Biochemist: The target is a DUF982 domain-containing protein from Rhizobium: MPELSPVPIKEISAQIHGVGGYKTVHTVADLAGILMSNNWPKKAGDPFFQRAIAACLTALEVQGQGEKARKAFVDAARKAGITVLPDDAVRH

The starting antibody Fv, with its heavy (HC) and light (LC) chains each numbered sequentially, is: VH: EVQLVESGGDLVKPGGSLKLSCAASGFTFSSYSMSWVRQTPDKRLEWVATISADGSSTYYPDTVKGRFTISRDNAKNTLYLQMSSLKSEDTAMYYCTRAINLGLITANIFAYWGQGTSVTVSS VL: NIMMTQSPSSLAVSAGEKVTMNCKSSQSVYDTKDKLNKLAWYQQKPGQSPKLLIYWAAIRISGVPDRFTGSGSGTDFTLTISSVQTEDLAVYYCHQNLRVDSRTFGGGTKLEIK

Predicted complex (target, then binder):
Amino acid sequence: MPELSPVPIKEISAQIHGVGGYKTVHTVADLAGILMSNNWPKKAGDPFFQRAIAACLTALEVQGQGEKARKAFVDAARKAGITVLPDDAVRH
Amino acid sequence: EVQLVESGGDLVKPGGSLKLSCAASGFTFSSYSMSWVRQTPDKRLEWVATISADGSSTYYPDTVKGRFTISRDNAKNTLYLQMSSLKSEDTAMYYCTRAINLGLITANIFAYWGQGTSVTVSS
Amino acid sequence: NIMMTQSPSSLAVSAGEKVTMNCKSSQSVYDTKDKLNKLAWYQQKPGQSPKLLIYWAAIRISGVPDRFTGSGSGTDFTLTISSVQTEDLAVYYCHQNLRVDSRTFGGGTKLEIK
């Protein structure tokens, strides 16, 4: 599979494999992979999914703006009922 | 910035052959699927060929299958279209296009287009 | 092959007006594996190459103004321009890419500014 230079982000763990089933990632390319996976519950017609994918593509094209893509991903995950760490556990 | 520059278009007679080239720059050429799309004189767009990033897979519509061959040289950042047995229906502007790549996922969308090279097949 | 039909074939509007154009496919372009509609919109201004505006029915490519909105699902899709600008004079094409060996364009909608 062809490899792009991934855009780094602050670490995030997304609960995509059920209870305790977290995937930890460090790049925008990995965020896009999670968004496109079969574990993501709703894509078509979801404006949060749309913004997250668009932000990931922009970040990969410009080779920057990783934190903007990460923020859009967190918003999409929350809409989709997917817990993300540390963002959802910041108070602890 | 992504740049795609096509060349090799010409006036040819039916039954003739041409080889088109597309010089790519501004991105890692070997990481992207590439396609040829043509626009006929009546302004209709038709997909012509697609090649995977590593060159291992090629795809064609029935209208050109067996007559056209897409290829790439990743060391030269160049995409090619070899056309043979040309027909008047092949008269068109031929565009080189690049897909998107979301890191681990490629999508067959014509995200970037060159300026085109003109092919006329006429007696 | 999946046939793509666009309507109207042409239209003319005044700057500032809302424009809606339609794209209909002969079969669903919804990809059950990816859970997305594999439908894109392209803009071609006079004398220029086509330019991608929208992919997967509704996602704008970077740099495309907010006035462009894609919507629809399955077989029926719409491109809307909320307040047309003079630079939007173009032909607009829809395109489906559901399968690697099936990629077809609609016939286009020509937008003119009065």
């Amino acid at each position: 599979m062809p490899e792009l230079s991934p855009v780094p982000i602050k670490e995030i763990s997304a609960q995509i494999h059920g209870v305790g089933g977290y995937k930890t990632v460090h790049t925008v390319a990995d965020l896009a992979g999670i968004l496109m996976s079969n574990n993501w519950p709703k894509k078509a017609g979801d404006p949060f999914f749309q913004r997250a994918i668009a932000a990931c593509l922009t970040a990969l094209e410009v080779q920057g703006q990783g934190e903007k893509a990460r923020k859009a991903f967190v918003d999409a995950a929350r809409k989709a009922g997917i817990t993300v760490l540390p963002d959802d556990a910041v108070r602890h | 910035e992504v740049q795609l520059v096509e060349s090799g278009g010409d006036l040819v007679k039916p039954g003739g052959s041409l080889k088109l080239s597309c010089a790519a720059s501004g991105f890692t050429f070997s990481s992207y699927s590439m396609s040829w799309v043509r626009q006929t004189p009546d302004k209709r767009l038709e997909w012509v060929a697609t090649i995977s990033a590593d060159g291992s897979s090629t795809y064609y519509p029935d209208t050109v299958k067996g007559r056209f061959t897409i290829s790439r040289d990743n060391a030269k950042n160049t995409l090619y279209l070899q056309m043979s047995s040309l027909k008047s229906e092949d008269t068109a502007m031929y565009y080189c296009t690049r897909a998107i790549n979301l890191g681990l996922i490629t999508a067959n969308i014509f995200a970037y287009w060159g300026q085109g090279t003109s092919v006329t097949v006429s007696s | 092959n999946i046939m793509m039909t666009q309507s109207p074939s042409s239209l003319a509007v005044s700057a500032g007006e809302k424009v809606t154009m339609n794209c209909k496919s002969s079969q669903s372009v919804y990809d059950t594996k990816d859970k997305l509609n594999k439908l894109a919109w392209y803009q071609q201004k006079p004398g220029q190459s086509p330019k991608l505006l929208i992919y997967w029915a509704a996602i704008r490519i970077s740099g495309v103004p907010d006035r462009f909105t894609g919507s629809g699902s399955g077989t029926d899709f719409t491109l809307t321009i909320s307040s047309v600008q003079t630079e939007d004079l173009a032909v607009y094409y829809c395109h489906q890419n559901l399968r690697v060996d099936s990629r077809t364009f609609g016939g286009g909608t020509k937008l003119e500014i009065k």

Structural biologist: All structures and binding changes here are computational predictions, not observations.

Biochemist: Is LC K35->R predicted to compromise recognition of the target?

Structural biologist: No, predicted recognition improves, making this the parent. In CDR-L1, lysine lies against target K43. Arginine does too, despite the like charge, and adds hydrogen bonds to the target's loop backbone at S37, N38, W40 and P41. Its branched, donor-rich tip may help in this setting, although HC S31 loses a hydrogen bond to target E3.

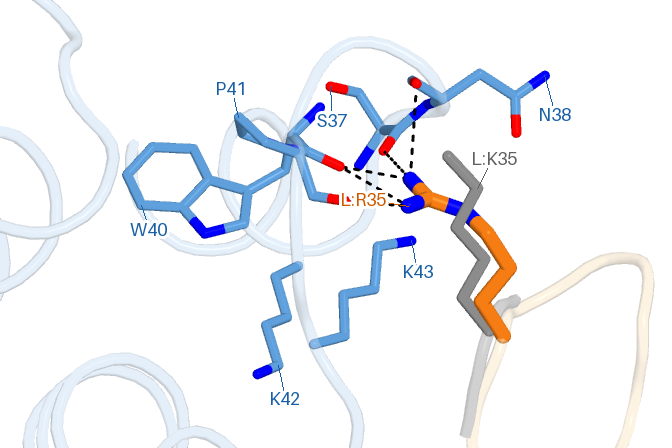
LC K35->R beside target S37, N38 and W40 to K43, with the old side chain gray, the new one orange and the target blue. The close-ups each come from a single predicted structure, whose polar contacts are dashed; a bond that most other predictions lack is treated as absent in the text.

Biochemist: Where does HC A111->L/LC N97->D stand relative to the parent?

Structural biologist: Ahead, by prediction, so both changes stay. In CDR-H3, leucine reaches target E61, which alanine did not. LC 97, in CDR-L3, has no lasting contact either way. The added packing may help, but neither change is tested alone.

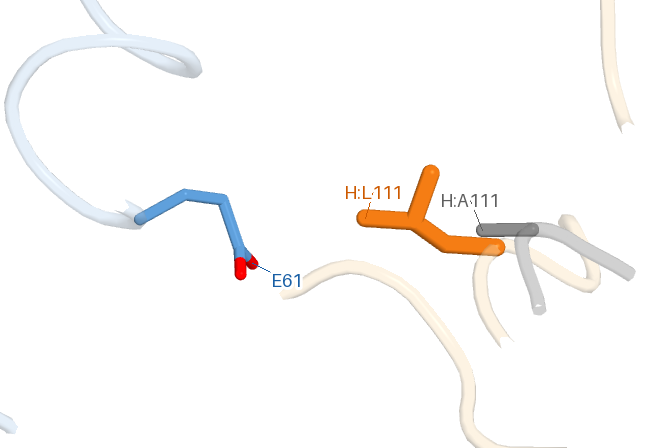
HC A111->L with target E61.

Biochemist: Is binding preserved, improved or reduced following HC L102->Q/HC L111->S/LC Y30->G/LC Y55->I?

Structural biologist: Sharply reduced in the model, and the pose shifts. HC L102 in CDR-H3 lay against the target's helical A32, C56 and L57; glutamine meets target L4 instead. Serine loses target E61, and glycine a faint touch on A44. LC Y55, a framework residue, covered target I53 and L57, whereas isoleucine only grazes L57. Lost hydrophobic packing probably outweighs new hydrogen bonds elsewhere.

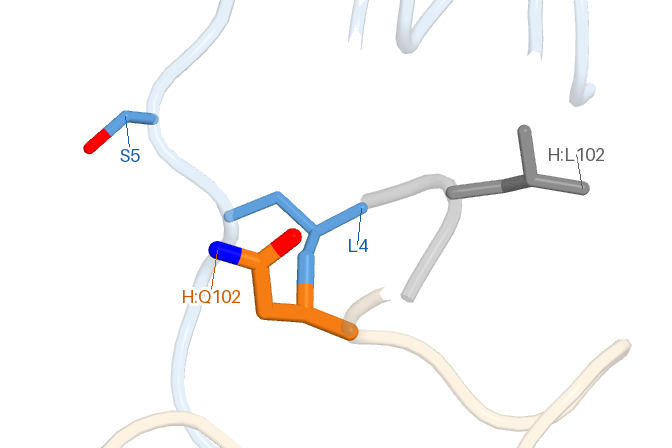
HC L102->Q with target L4 and S5, the old binder laid onto the new pose.

Biochemist: Does HC L102->D/HC G103->Q/HC L104->G/LC R35->K leave binding unchanged?

Structural biologist: No, predicted binding falls steeply, with no reliable placement to show new contacts. Aspartate would bring charge to a hydrophobic patch, glutamine adds bulk near target A29, glycine removes the side chain against target G33, and lysine replaces arginine's loop-binding tip. The blame cannot be divided.

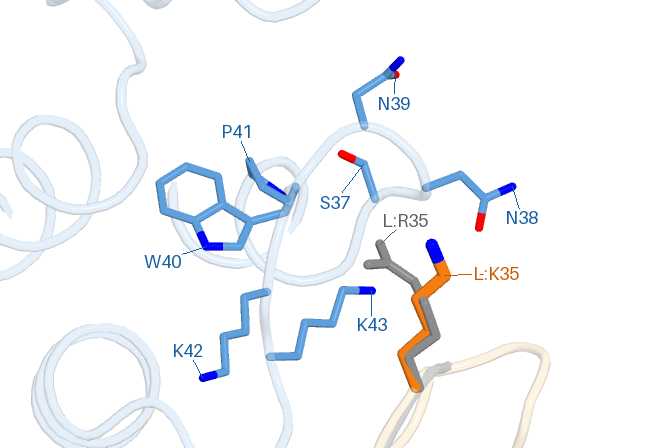
LC R35->K with target S37 to K43, the variant laid onto the parent's pose.

Biochemist: Is LC R35->D/LC I59->Q harmful or helpful?

Structural biologist: Very harmful, apparently: the model cannot settle on a complex. Aspartate cannot donate hydrogen bonds to backbone carbonyls as arginine can. Glutamine makes a CDR-L2 position polar where isoleucine rested on target Q50, I53 and A54. Either could matter.

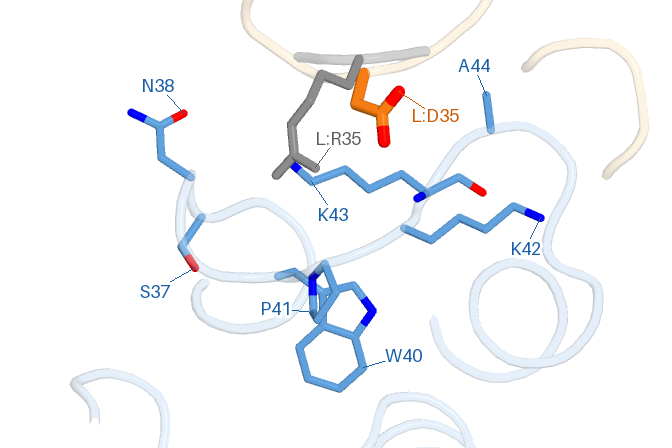
LC R35->D with target S37, N38 and W40 to A44, the variant laid onto the parent's pose.

Biochemist: Does HC G103->Y/HC Y112->K/LC R35->F/LC Y55->W compromise recognition?

Structural biologist: Yes, severely in the prediction, again without a trustworthy pose. Larger rings at HC 103 and LC 55 might crowd the target's helices, and phenylalanine lacks arginine's donors. Lysine could in principle suit target E61, which HC Y112 only brushed, but the combination hides any benefit.

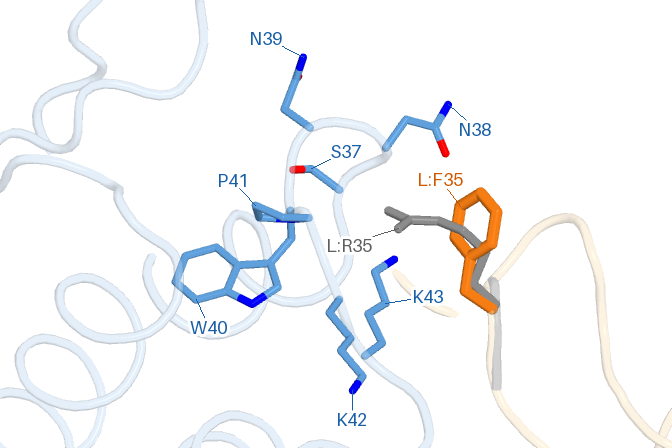
LC R35->F with target S37 to K43, the variant laid onto the parent's pose.

Biochemist: Where does HC S31->G/HC N101->T/LC N37->D/LC Y55->Q stand against the parent?

Structural biologist: Far behind, as computed. Glycine in CDR-H1 loses serine's hydrogen bond to the target's E3 backbone, present in this parent. HC 101 trades target L4 for L57, and LC 37 still skims target A44. Glutamine at LC 55 gives up I53 and hardly reaches L57, which HC I100 also releases. Poorer coverage of that helix is a plausible cause.

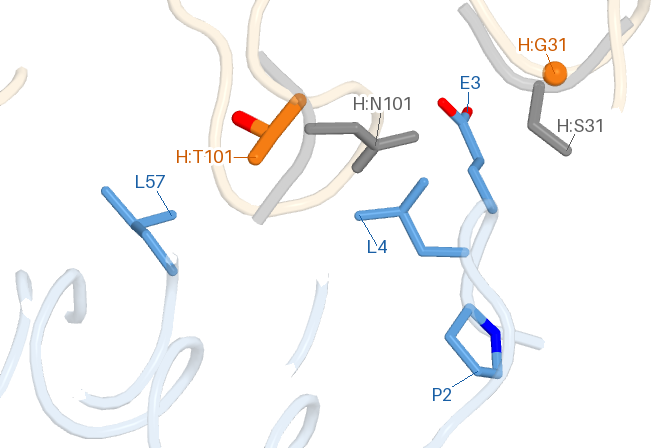
HC N101->T and HC S31->G with target P2, E3, L4 and L57.

Biochemist: What happens to binding following HC A99->Q/HC N101->L/HC A107->L/LC R103->Q?

Structural biologist: It is predicted to improve, and this becomes the parent. Only HC 101 touches the target: asparagine lay against L4, while leucine lightly meets L4, L57 and L60, a fittingly nonpolar group. HC L102 also gains target I53, and HC T28 hydrogen bonds to the target's P2 backbone. The changes may act indirectly, and none earns individual credit.

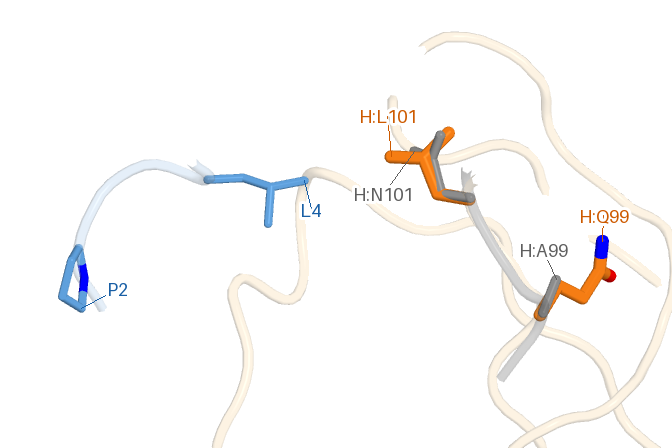
HC N101->L and HC A99->Q with target P2 and L4.

Biochemist: Does HC G26->L/LC D34->A/LC R35->T/LC Y55->L leave binding unchanged?

Structural biologist: No, modelled binding goes down. HC 26 loses a slight touch on target M1. Alanine gives up LC D34's contact with target M36 and backbone hydrogen bond to K43. Threonine bonds to K43 but drops arginine's bonds to N38, W40 and P41. Leucine at LC 55 holds neither I53 nor L57, so losses at both loop and helix may contribute.

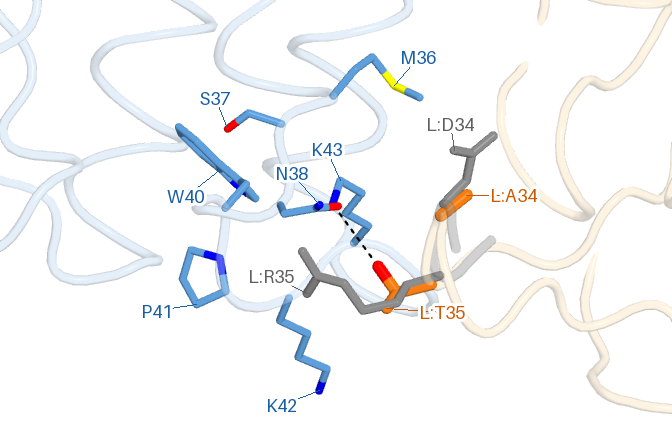
LC R35->T and LC D34->A with target M36 to N38 and W40 to K43.

Biochemist: Is HC L111->Y harmful or helpful?

Structural biologist: Neither, apparently, in the model, so leucine stays. Both side chains rest against target E61, suggesting room for a ring but no reward for it.

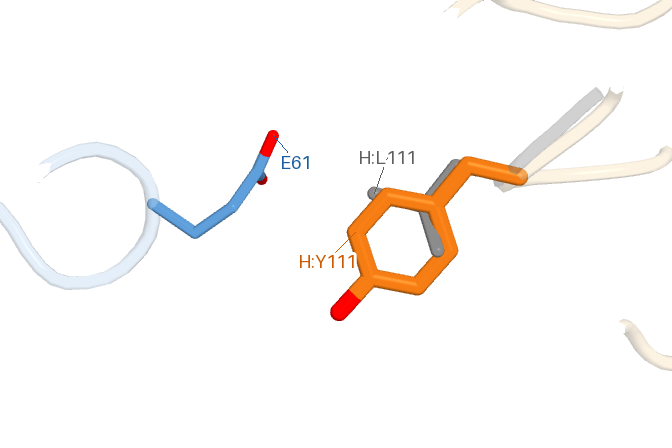
HC L111->Y with target E61.

Biochemist: Does LC L36->V compromise recognition?

Structural biologist: No, predicted recognition is essentially unaffected, and the parent stands. The shorter valine keeps target F49 but loses M36 and K43, and LC D34 loses its bond to K43. LC W56 picks up F49, perhaps compensating.

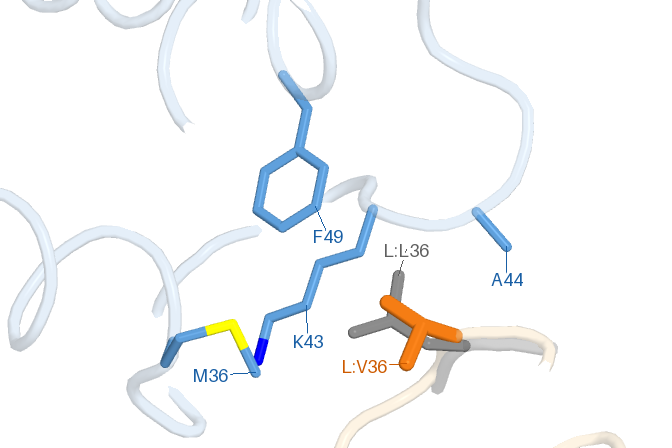
LC L36->V with target M36, K43, A44 and F49.

Biochemist: Where does HC G103->F stand relative to the parent?

Structural biologist: Behind, by prediction. Glycine only brushes target A29 and L60, while phenylalanine presses on those plus L4, S5 and P6. Yet neighboring HC L102 loses target I53. The ring may displace CDR-H3, or the loop may need glycine's flexibility.

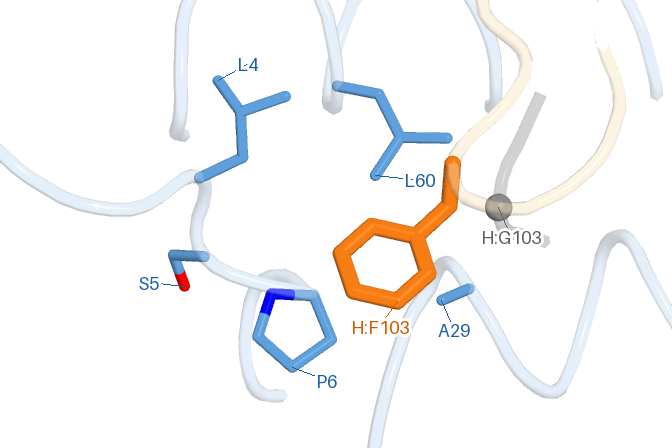
HC G103->F with target L4, S5, P6, A29 and L60.

Biochemist: Is binding preserved, improved or reduced following LC R35->K?

Structural biologist: Roughly preserved in the model, and arginine stays. Lysine loses the hydrogen bonds and only skims target N38, K43 and A44. Arginine's earlier advantage may depend on the surrounding sequence; the contacts do not explain the difference.

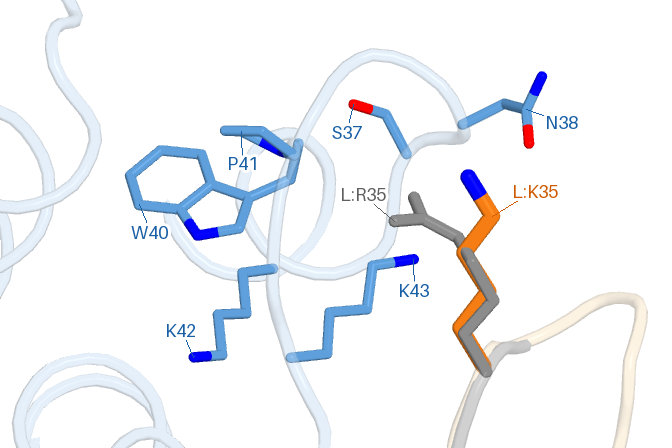
LC R35->K with target S37, N38 and W40 to K43.

Biochemist: Does HC T106->V/LC R35->Q leave binding unchanged?

Structural biologist: Yes, about unchanged as computed, so neither is kept. HC 106 makes no lasting contact either way. Glutamine retains the packing against target K43 and the backbone bond to A44, while arginine's other bonds and LC D34's bond to K43 disappear. Those seem dispensable here.

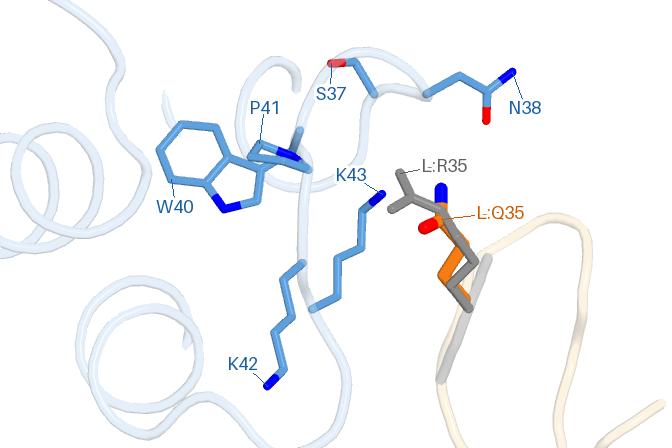
LC R35->Q with target S37, N38 and W40 to K43.

Biochemist: Is HC R98->V/HC L102->A/HC Y112->R/LC D34->E harmful or helpful?

Structural biologist: Very harmful by prediction, leaving no dependable pose. Valine removes the salt bridge to target E61, and alanine most of the side chain against target A32, I53, C56 and L57. Those are my suspects, though the new arginine near E61 and the longer acid near target M36 could contribute.

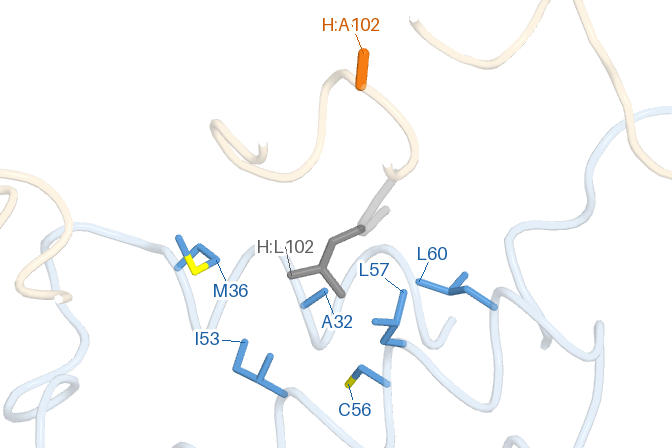
HC L102->A with target A32, M36, I53, C56, L57 and L60, the variant laid onto the parent's pose.

Biochemist: Which design is best overall?

Structural biologist: The one carrying HC A99->Q/HC N101->L/HC A107->L/HC A111->L/LC K35->R/LC N97->D/LC R103->Q. It is predicted to bind far better than the start, with a confidently modelled interface: VH: EVQLVESGGDLVKPGGSLKLSCAASGFTFSSYSMSWVRQTPDKRLEWVATISADGSSTYYPDTVKGRFTISRDNAKNTLYLQMSSLKSEDTAMYYCTRQILLGLITLNIFLYWGQGTSVTVSS VL: NIMMTQSPSSLAVSAGEKVTMNCKSSQSVYDTKDRLNKLAWYQQKPGQSPKLLIYWAAIRISGVPDRFTGSGSGTDFTLTISSVQTEDLAVYYCHQDLRVDSQTFGGGTKLEIK

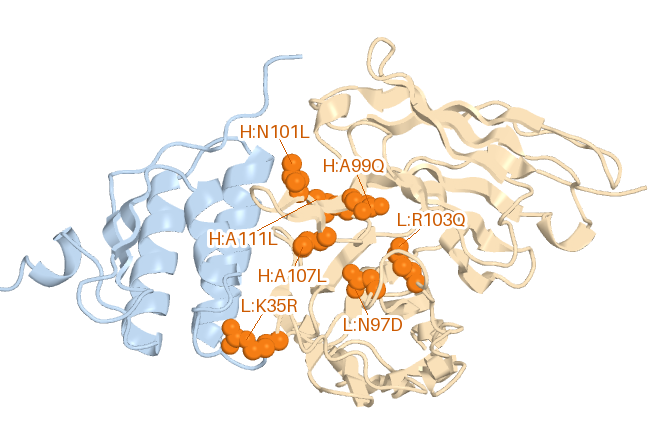
The final complex, with the target pale blue, the binder pale orange and side chains that differ from the start as orange spheres.

Biochemist: What does this target want from a binder?

Structural biologist: The predictions favor hydrophobic coverage of its helices, especially M36, I53 and L57, by HC I100, L102 and I105 and LC Y55, W56 and I59. Target E61 pairs with positive HC R98 and accepts leucine or tyrosine at HC 111. The target's N-terminal segment meets HC T28 and Y32. Its loop around K43 takes a hydrogen-bond donor at LC 35, whether arginine, lysine or glutamine, with leucine or valine at LC 36 against target F49.

The predictions argue against bulk at HC G103, even when it adds contacts. They also discourage replacing HC L102 or LC Y55, removing the salt bridge, or putting an acid or aromatic ring at LC 35, although those warnings come only from combined changes.